# Designing a Helical Binder for a Basic Groove on a RelE/ParE-Family Toxin

The target is a type II toxin-antitoxin system toxin of the RelE/ParE family, from Methanoregula sp. The site poses a mixed chemical problem. It is rich in positive charge, with K32, R36, K58, R59 and R74 all within reach, but it also has greasy spots such as L72 and L57, polar serines, and a glycine, G71, whose backbone is exposed. A binder has to answer the charge, cover the grease and satisfy the polar groups, all with one small surface.

Every structure and every verdict below is computed; nothing here has been measured in a lab.

Target sequence: MDIVGFKTPELQAICESEREANRKLGAPCAKKLRTRLSEIQAAPFATNLPAGNPHELKRERAGEYSLSLVGLVRLTFVPANSPVPTKDGRIDWSKVNKVTIEYIGNYHDY

The starting binder is a 79-residue helical protein. Helices 2 and 3 and the loop after helix 3 supply its modelled contacts. Each candidate changes the running best, and replaces it only if the calculation prefers the result.

Starting binder: GALRAYRRARRRSRRYLRQGRPYRAVEALARFVMRYFGEEDQEKLENAANRALDDPDNFEEYFRRFVRLLERLLRRKLQ

Modelled complex:
């Protein structure tokens, strides 16, 4: 899939710089991030992702697709296809091949 | 050893559940997982933990599955 963007400049820095990823996430999580980004780039469509328990999020993060990093930290992305593929009024992730990185972190941390 | 550390983590996790803090209950066990399991088993356990957190309407069932998997893998490791 094509990673065509990032939600914030901070996310872009984390995803594009090993030094920044190590600083923000720690070395094990940064290594896993590299693996997940490589898997995203290699997979034809979102439903072809091979690892990281890929799945859609619900409620406040509906429309995001989640991959596990280390511990409870996740990497999420949204579709960037234009138009966004749909089936029966829902995102058809089997047709998503362009993505924007949306979030890295633990969205249940409270 | 590992069994004593697990009992401590499980006690902490149960305390957080009684306080209505499911994220912290999962986190207590996830910290134990990160310390005592290799990469393959750690990934399986983290996926189960994240499944529980990502489906709050079914948290109790998924958390129970997570704890069962953790105890199964821990028993195998201690053989």
């Amino acid at each position: 899939m094509d990673i065509v963007g990032f939600k914030t400049p901070e996310l872009q820095a984390i995803c594009e710089s090993e030094r920044e990823a190590n600083r923000k996430l720690g070395a094990p999580c940064a290594k896993k991030l590299r693996t997940r980004l490589s898997e995203i780039q290699a997979a034809p469509f979102a439903t072809n992702l091979p690892a990281g328990n890929p799945h859609e999020l619900k409620r406040e993060r509906a429309g995001e697709y989640s991959l596990s990093l280390v511990g409870l930290v996740r990497l999420t992305f949204v579709p960037a296809n234009s138009p966004v593929p749909t089936k029966d009024g829902r995102i058809d992730w089997s047709k998503v091949n362009k993505v924007t990185i949306e979030y890295i972190g633990n969205y249940h941390d409270y | 050893g590992a069994l004593r550390a697990y009992r401590r983590a499980r006690r902490r996790s149960r305390r957080y559940l009684r306080q209505g803090r499911p994220y912290r209950a999962v986190e207590a066990l996830a910290r134990f997982v990160m310390r005592y399991f290799g990469e393959e088993d750690q990934e399986k356990l983290e996926n189960a933990a994240n499944r529980a957190l990502d489906d709050p309407d079914n948290f109790e069932e998924y958390f129970r599955r997570f704890v069962r998997l953790l105890e199964r893998l821990l028993r195998r490791k201690l053989q």

## 1. E43L

E43 sits on the binder's helix 3, where its acid forms a salt bridge with the target's R36. The mutation E43L swaps that charge for a greasy side chain of similar size. The candidate is disfavored by the calculation, so the starting design remains the running best. L43 has no lasting contact with the target, and the neighboring salt bridge from the binder's E39 to K32 disappears too. New contacts with the target's Y110, from P22, L53 and P56, do not make up the difference. Leucine probably fails here because it cannot answer a positive charge.

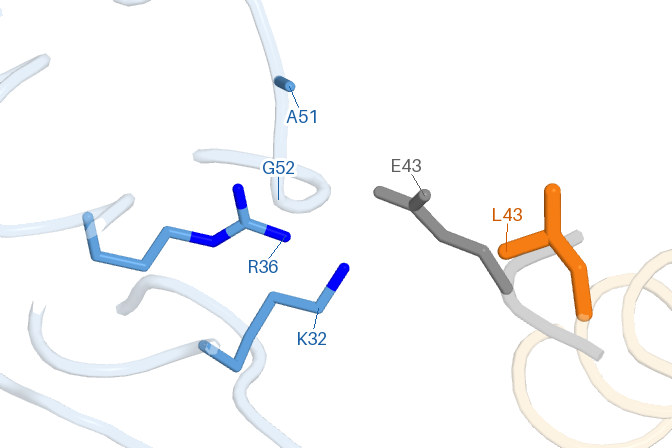
Close-up of E43L, with the old side chain in gray, the new one in orange and the target's K32, R36, A51 and G52 in blue. These views use one predicted model apiece and draw its polar contacts as dashes; some don't hold up in repeat predictions, and the text doesn't count them.

## 2. D54E

D54, near the end of helix 3, is a busy residue: it pairs with the target's R74, hydrogen-bonds to H55, Y107 and H108, and touches H55, L57 and Y107. D54E keeps the charge and lengthens the side chain. By the score, this candidate is inferior, and the starting design stays in place. E54 still pairs with R74 and bonds to H55, but its links to Y107 and H108 are gone, as is the hydrogen bond from the binder's N50 to S68. The extra length seems to fit this crowded spot poorly.

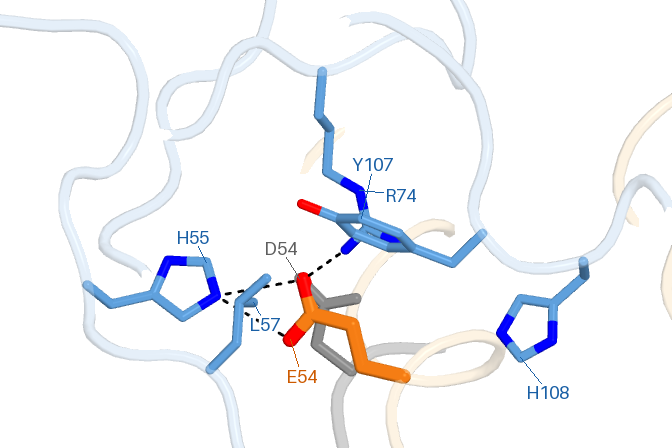
Close-up of D54E beside the target's H55, L57, R74, Y107 and H108.

## 3. L53R

L53 is the hydrophobic neighbor of D54 on helix 3. Its side chain lies against the target's L72 and H108, and its backbone hydrogen-bonds to H108. L53R puts a long, positively charged side chain there. The result is a large predicted loss, and the running best does not change. The model finds no reliable placement for the candidate, so there are no new contacts to interpret. A likely reason is that arginine brings more positive charge to an already basic site.

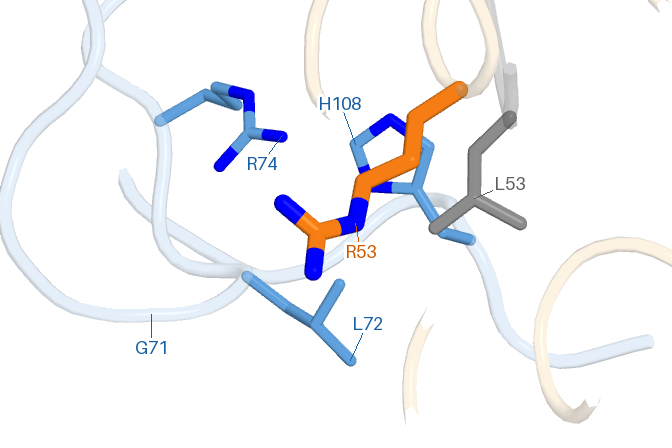
Close-up of L53R, with the target's G71, L72, R74 and H108.

## 4. D54S

Back at D54, with its salt bridge to the target's R74 and its hydrogen bonds to H55, Y107 and H108, the mutation D54S leaves a small, uncharged hydroxyl. This candidate is less likely to bind, by the model, and is set aside. Its predicted placement is too uncertain to read contacts from. Serine can still hydrogen-bond, but it has no charge to offer R74, which may be what it lacks.

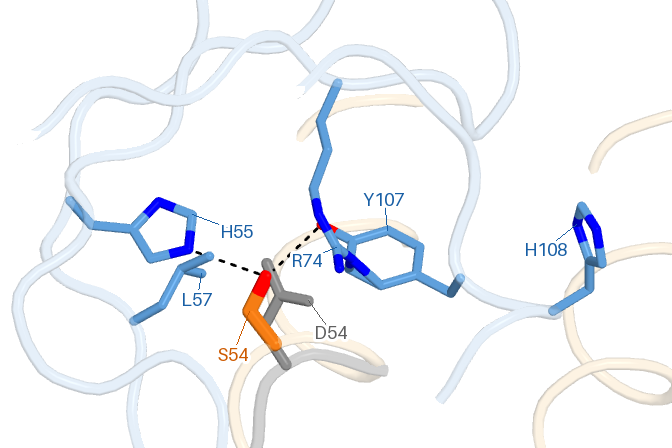
Close-up of D54S, with the target's H55, L57, R74, Y107 and H108.

## 5. D54H

The same aspartate now becomes histidine: D54H replaces the acid with a bulkier aromatic ring that can itself carry positive charge. The calculation strongly disfavors it, and the starting design is still the one to beat. Again the model settles on no trustworthy pose. Losing the negative charge opposite R74 is a plausible cause, as it is for serine, and the ring's added bulk may make matters worse.

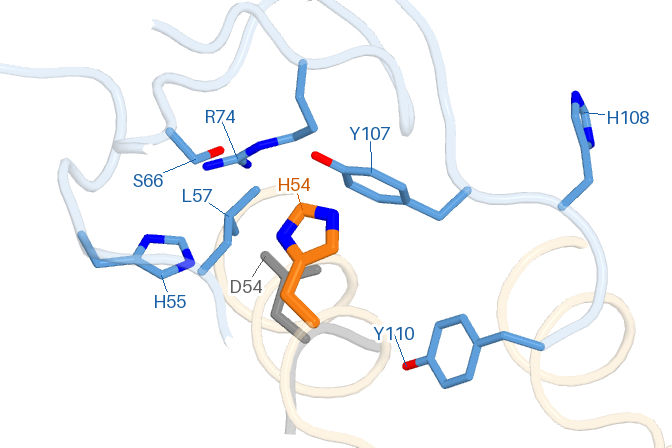
Close-up of D54H, with the target's H55, L57, S66, R74, Y107, H108 and Y110.

## 6. D57M

D57 lies in the loop after helix 3 and forms a salt bridge with the target's R59. D57M trades the acid for a flexible, hydrophobic side chain. It is a predicted loss, and the running best stands. M57 only grazes R59, while elsewhere the binder's M34 gains contact with G71. The likeliest reading is that an uncharged side chain is a weak partner for an arginine.

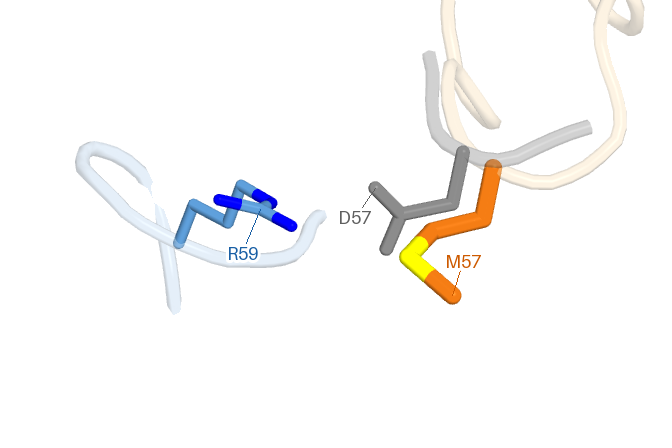
Close-up of D57M, with the target's R59.

## 7. E46A

E46 is on helix 3, facing the target's G71: it rests against that glycine and its side chain hydrogen-bonds to the glycine's backbone. E46A cuts the side chain back to a single methyl group. This candidate is superior by the score and becomes the new running best, so A46 is carried forward. A46 still rests against G71, and the binder's N50 now makes a side-chain hydrogen bond to that same backbone. D54 loses its contact with Y107. A small residue may simply suit the close approach to glycine, with N50 covering the polar need.

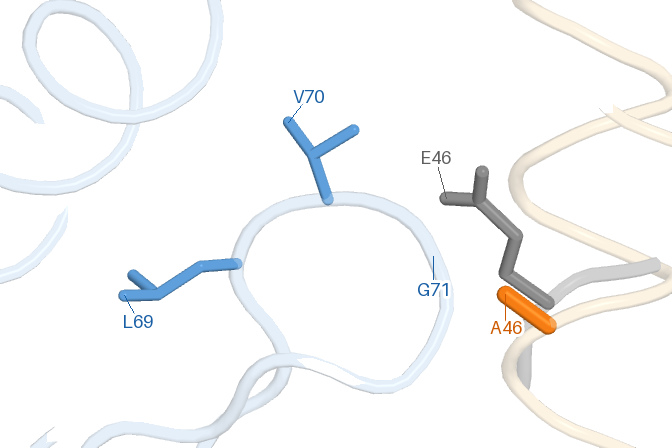
Close-up of E46A, with the target's L69, V70 and G71.

## 8. A48L

A48 is also on helix 3 but has no lasting contact with the target. A48L adds a larger hydrophobic side chain at that position. The model rates the candidate more likely to bind, and L48 joins A46 in the running best. L48 does not touch the target either; the one recorded gain is that the binder's R51 now lies against H55. That contact may help, but the interface alone does not explain the improvement.

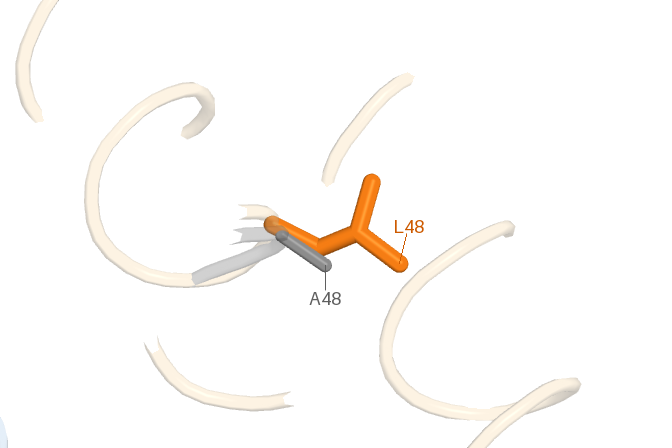
Close-up of A48L, where no target residue is close enough to be drawn.

## 9. A46G

A46, now part of the running best, rests its methyl group against the target's G71. A46G removes even that. The outcome is a predicted loss, and A46 is kept. G46 hardly meets G71 at all. Besides losing the contact, glycine generally makes a helix more flexible, and either effect could contribute.

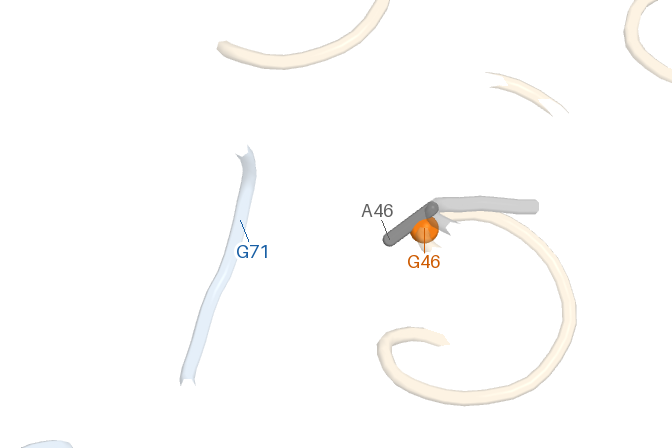
Close-up of A46G, with the target's G71.

## 10. L53F

In the running best, L53 covers the target's L72. L53F keeps the position hydrophobic but makes it larger and aromatic. By the score the candidate is far inferior, and L53 stays. F53 contacts H108 instead, and the contact with L72 is lost. The ring's size and shape probably suit this spot less well than leucine's.

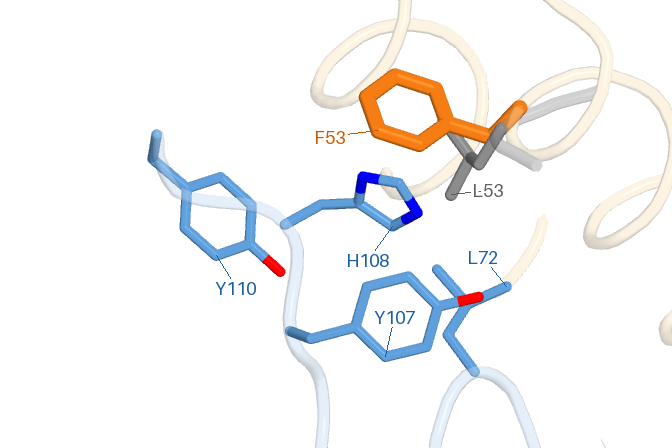
Close-up of L53F, with the target's L72, Y107, H108 and Y110.

## 11. A49V

A49, on helix 3, just brushes the target's L72. A49V makes it slightly bulkier. The calculation disfavors this one, and the running best is unchanged. V49 touches L72 no more than alanine did, while the binder's L53 loses its own contact with L72. The added bulk may disturb a neighbor that was doing more of the work.

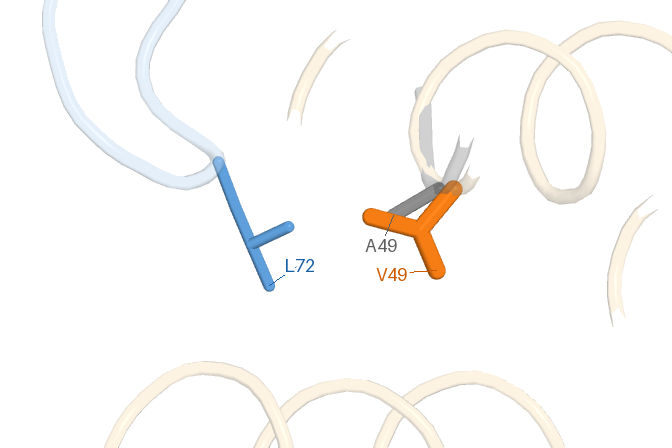
Close-up of A49V, with the target's L72.

## 12. N50Q

N50 is a polar hub on helix 3. It hydrogen-bonds to the target's S68 and R74 and to the backbone of G71, and it lies against L72 and R74. N50Q keeps the same amide group on a side chain one carbon longer. This is a predicted loss, so N50 remains. Q50 holds on to the G71 backbone bond and its contact with R74, but not the hydrogen bonds to S68 and R74 or the contact with L72. The right chemical group at the wrong length is a reasonable explanation.

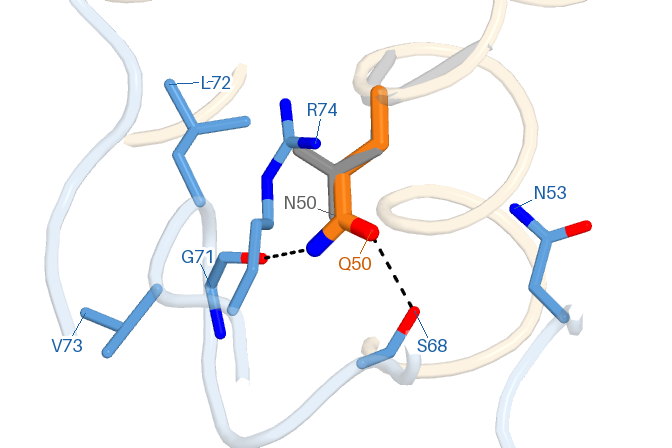
Close-up of N50Q, with the target's N53, S68, G71, L72, V73 and R74.

## 13. F59I

F59, on helix 4, makes no lasting contact with the target. F59I exchanges its aromatic ring for a smaller, branched hydrophobic side chain. The candidate is less likely to bind, by the model, and does not advance. I59 does not reach the target either, though the salt bridge between the binder's E43 and K32 is lost. An indirect effect through the binder's own packing is possible, but the contacts do not settle it.

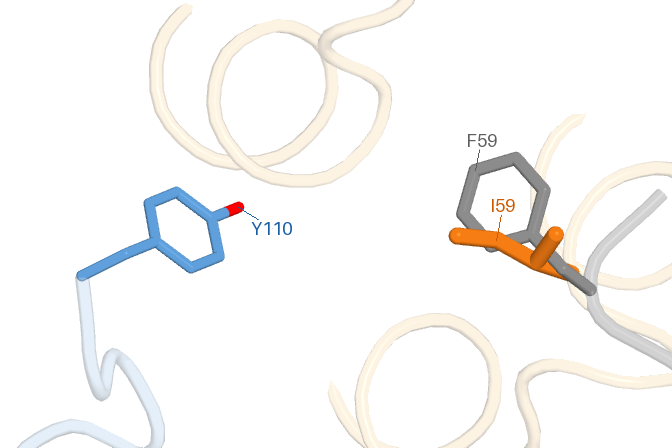
Close-up of F59I, with the target's Y110.

## 14. E43L, in the current background

E43 now forms salt bridges with both K32 and R36 of the target. E43L is tried again, this time alongside A46 and L48. It is inferior by the score once more, and the glutamate is retained. L43 makes only glancing contact with R36, S68 and L69. As before, the simplest inference is that grease cannot replace an acid facing two positive charges.

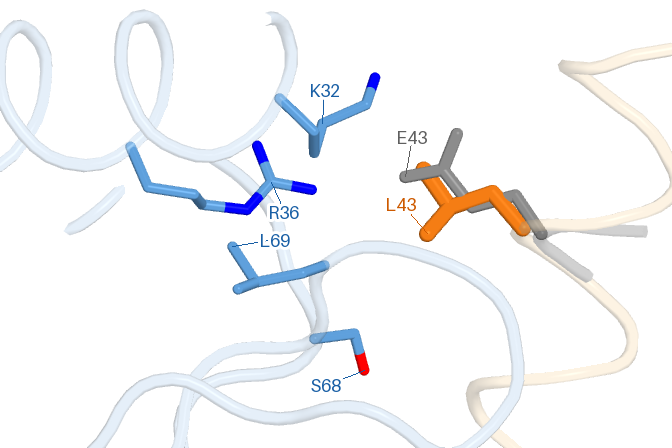
Close-up of E43L in the current background, with the target's K32, R36, S68 and L69.

## 15. D54E, in the current background

D54 currently pairs with the target's R74, hydrogen-bonds to H55 and touches H55 and L57. D54E is also repeated in the new background. Here it is a large predicted loss, and D54 stays. E54 keeps its contacts with H55 and L57 but loses the salt bridge to R74. The binder's N50 gives up its bonds to S68 and the G71 backbone, and N47 its backbone bond to N53. As in the earlier test, the longer acid appears to upset its surroundings, including N50's bond to S68.

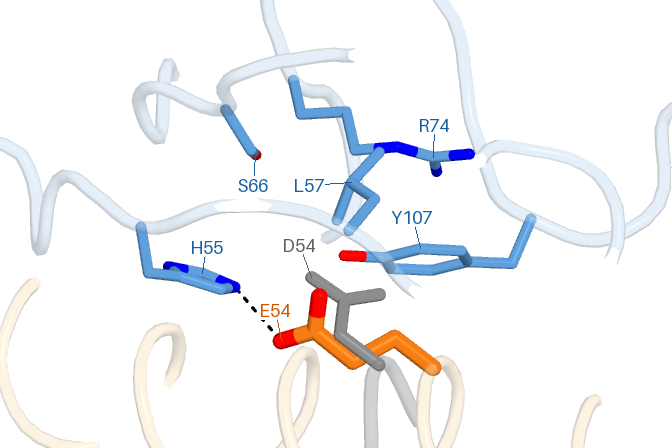
Close-up of D54E in the current background, with the target's H55, L57, S66, R74 and Y107.

## 16. N50K

N50 still holds its hydrogen bonds to the target's S68, R74 and G71 backbone. N50K replaces the neutral amide with a long, positively charged side chain. The calculation strongly disfavors the swap, leaving the running best as it was. No dependable pose emerges, so the new contacts are unknown. Placing a positive charge near R74 is the probable problem.

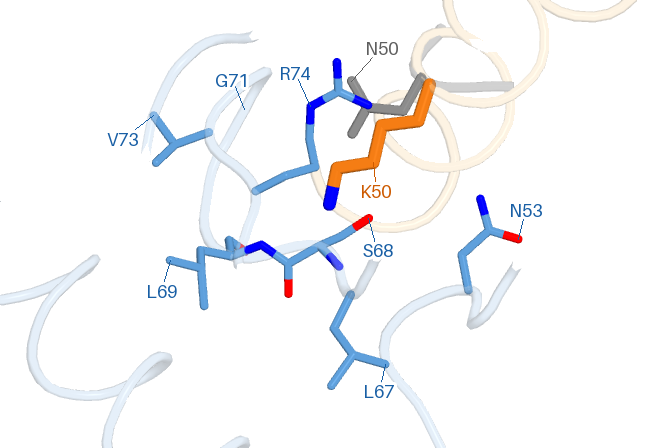
Close-up of N50K, laid onto the earlier design's pose, with the target's N53, L67, S68, L69, G71, V73 and R74.

## 17. E27I

E27, on helix 2, only skims the target's L72. E27I turns this acid into a hydrophobic residue. The model considers the candidate far less likely to bind, and E27 is kept. I27 does gain a real contact with L72, but the E43 salt bridge to K32 and the N50 hydrogen bond to S68 both vanish. One greasy contact seems a poor trade for those polar ones, and removing a negative charge near a basic site may also cost something.

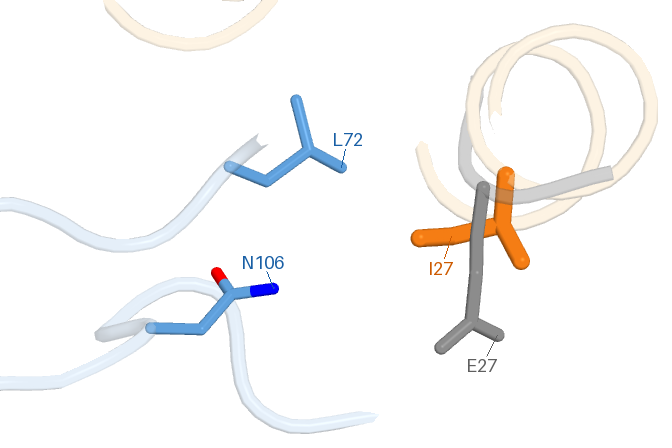
Close-up of E27I, with the target's L72 and N106.

## 18. V26W

V26, next to E27 on helix 2, lies against the target's L72. V26W greatly enlarges the side chain. It is a large predicted loss, and V26 stays. W26 still touches L72, but Y23 loses its contact with N106, A30 its contact with L72, and E43 its salt bridge to K32. The tryptophan is probably too bulky for its neighbors to keep their places.

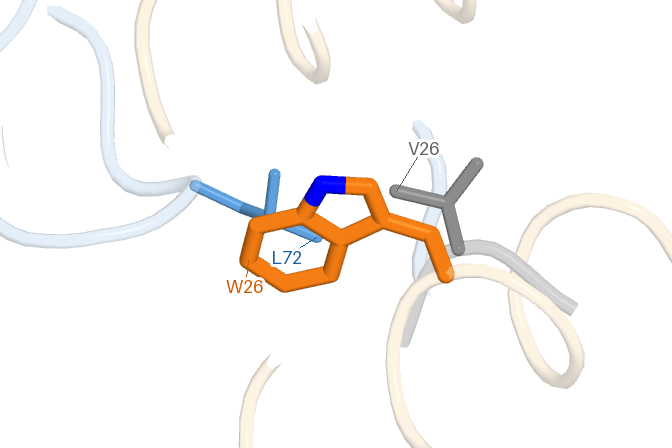
Close-up of V26W, with the target's L72.

## The final design

The overall best is the starting binder with E46A/A48L, and the calculation strongly favors it over the start.

Final binder: GALRAYRRARRRSRRYLRQGRPYRAVEALARFVMRYFGEEDQEKLANLANRALDDPDNFEEYFRRFVRLLERLLRRKLQ

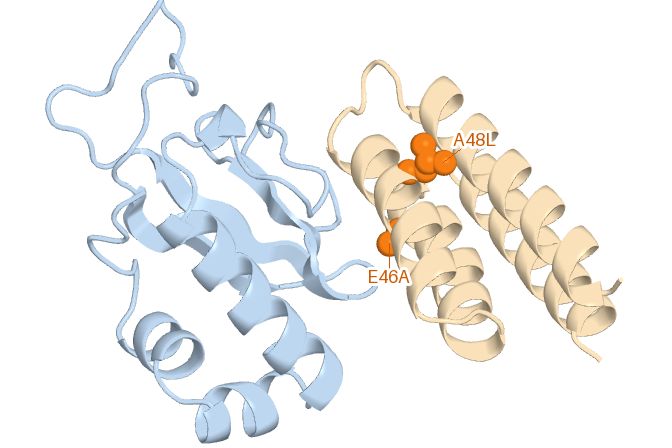
The whole final complex, with the target in pale blue, the binder in pale orange and the side chains changed from the start shown as orange spheres.

## What this target wants from a binder

The predictions favor acids opposite the target's basic residues. E43 faces K32 and R36, and leucine loses there in both backgrounds. D57 faces R59, where methionine, the only alternative tried, also loses. At D54, opposite R74, both charge and length seem to matter: serine, histidine and the longer glutamate all score worse.

Between those charges, the preferred side chains are specific. N50 favors asparagine, whose short amide serves S68, R74 and the G71 backbone; glutamine and lysine both fall short. L53 favors leucine over arginine or phenylalanine. Position 46, against G71, favors alanine over both the larger glutamate and the smaller glycine.

Around L72, the model favors modest side chains: valine at 26 and alanine at 49 outscore the bulkier residues tried. More hydrophobic contact is not a gain in itself, as E27I suggests. Leucine at 48 and phenylalanine at 59 are also preferred, though neither touches the target and the reasons remain open.

What the predictions advise against is added positive charge, grease in place of a paired acid, and bulk that displaces neighboring contacts.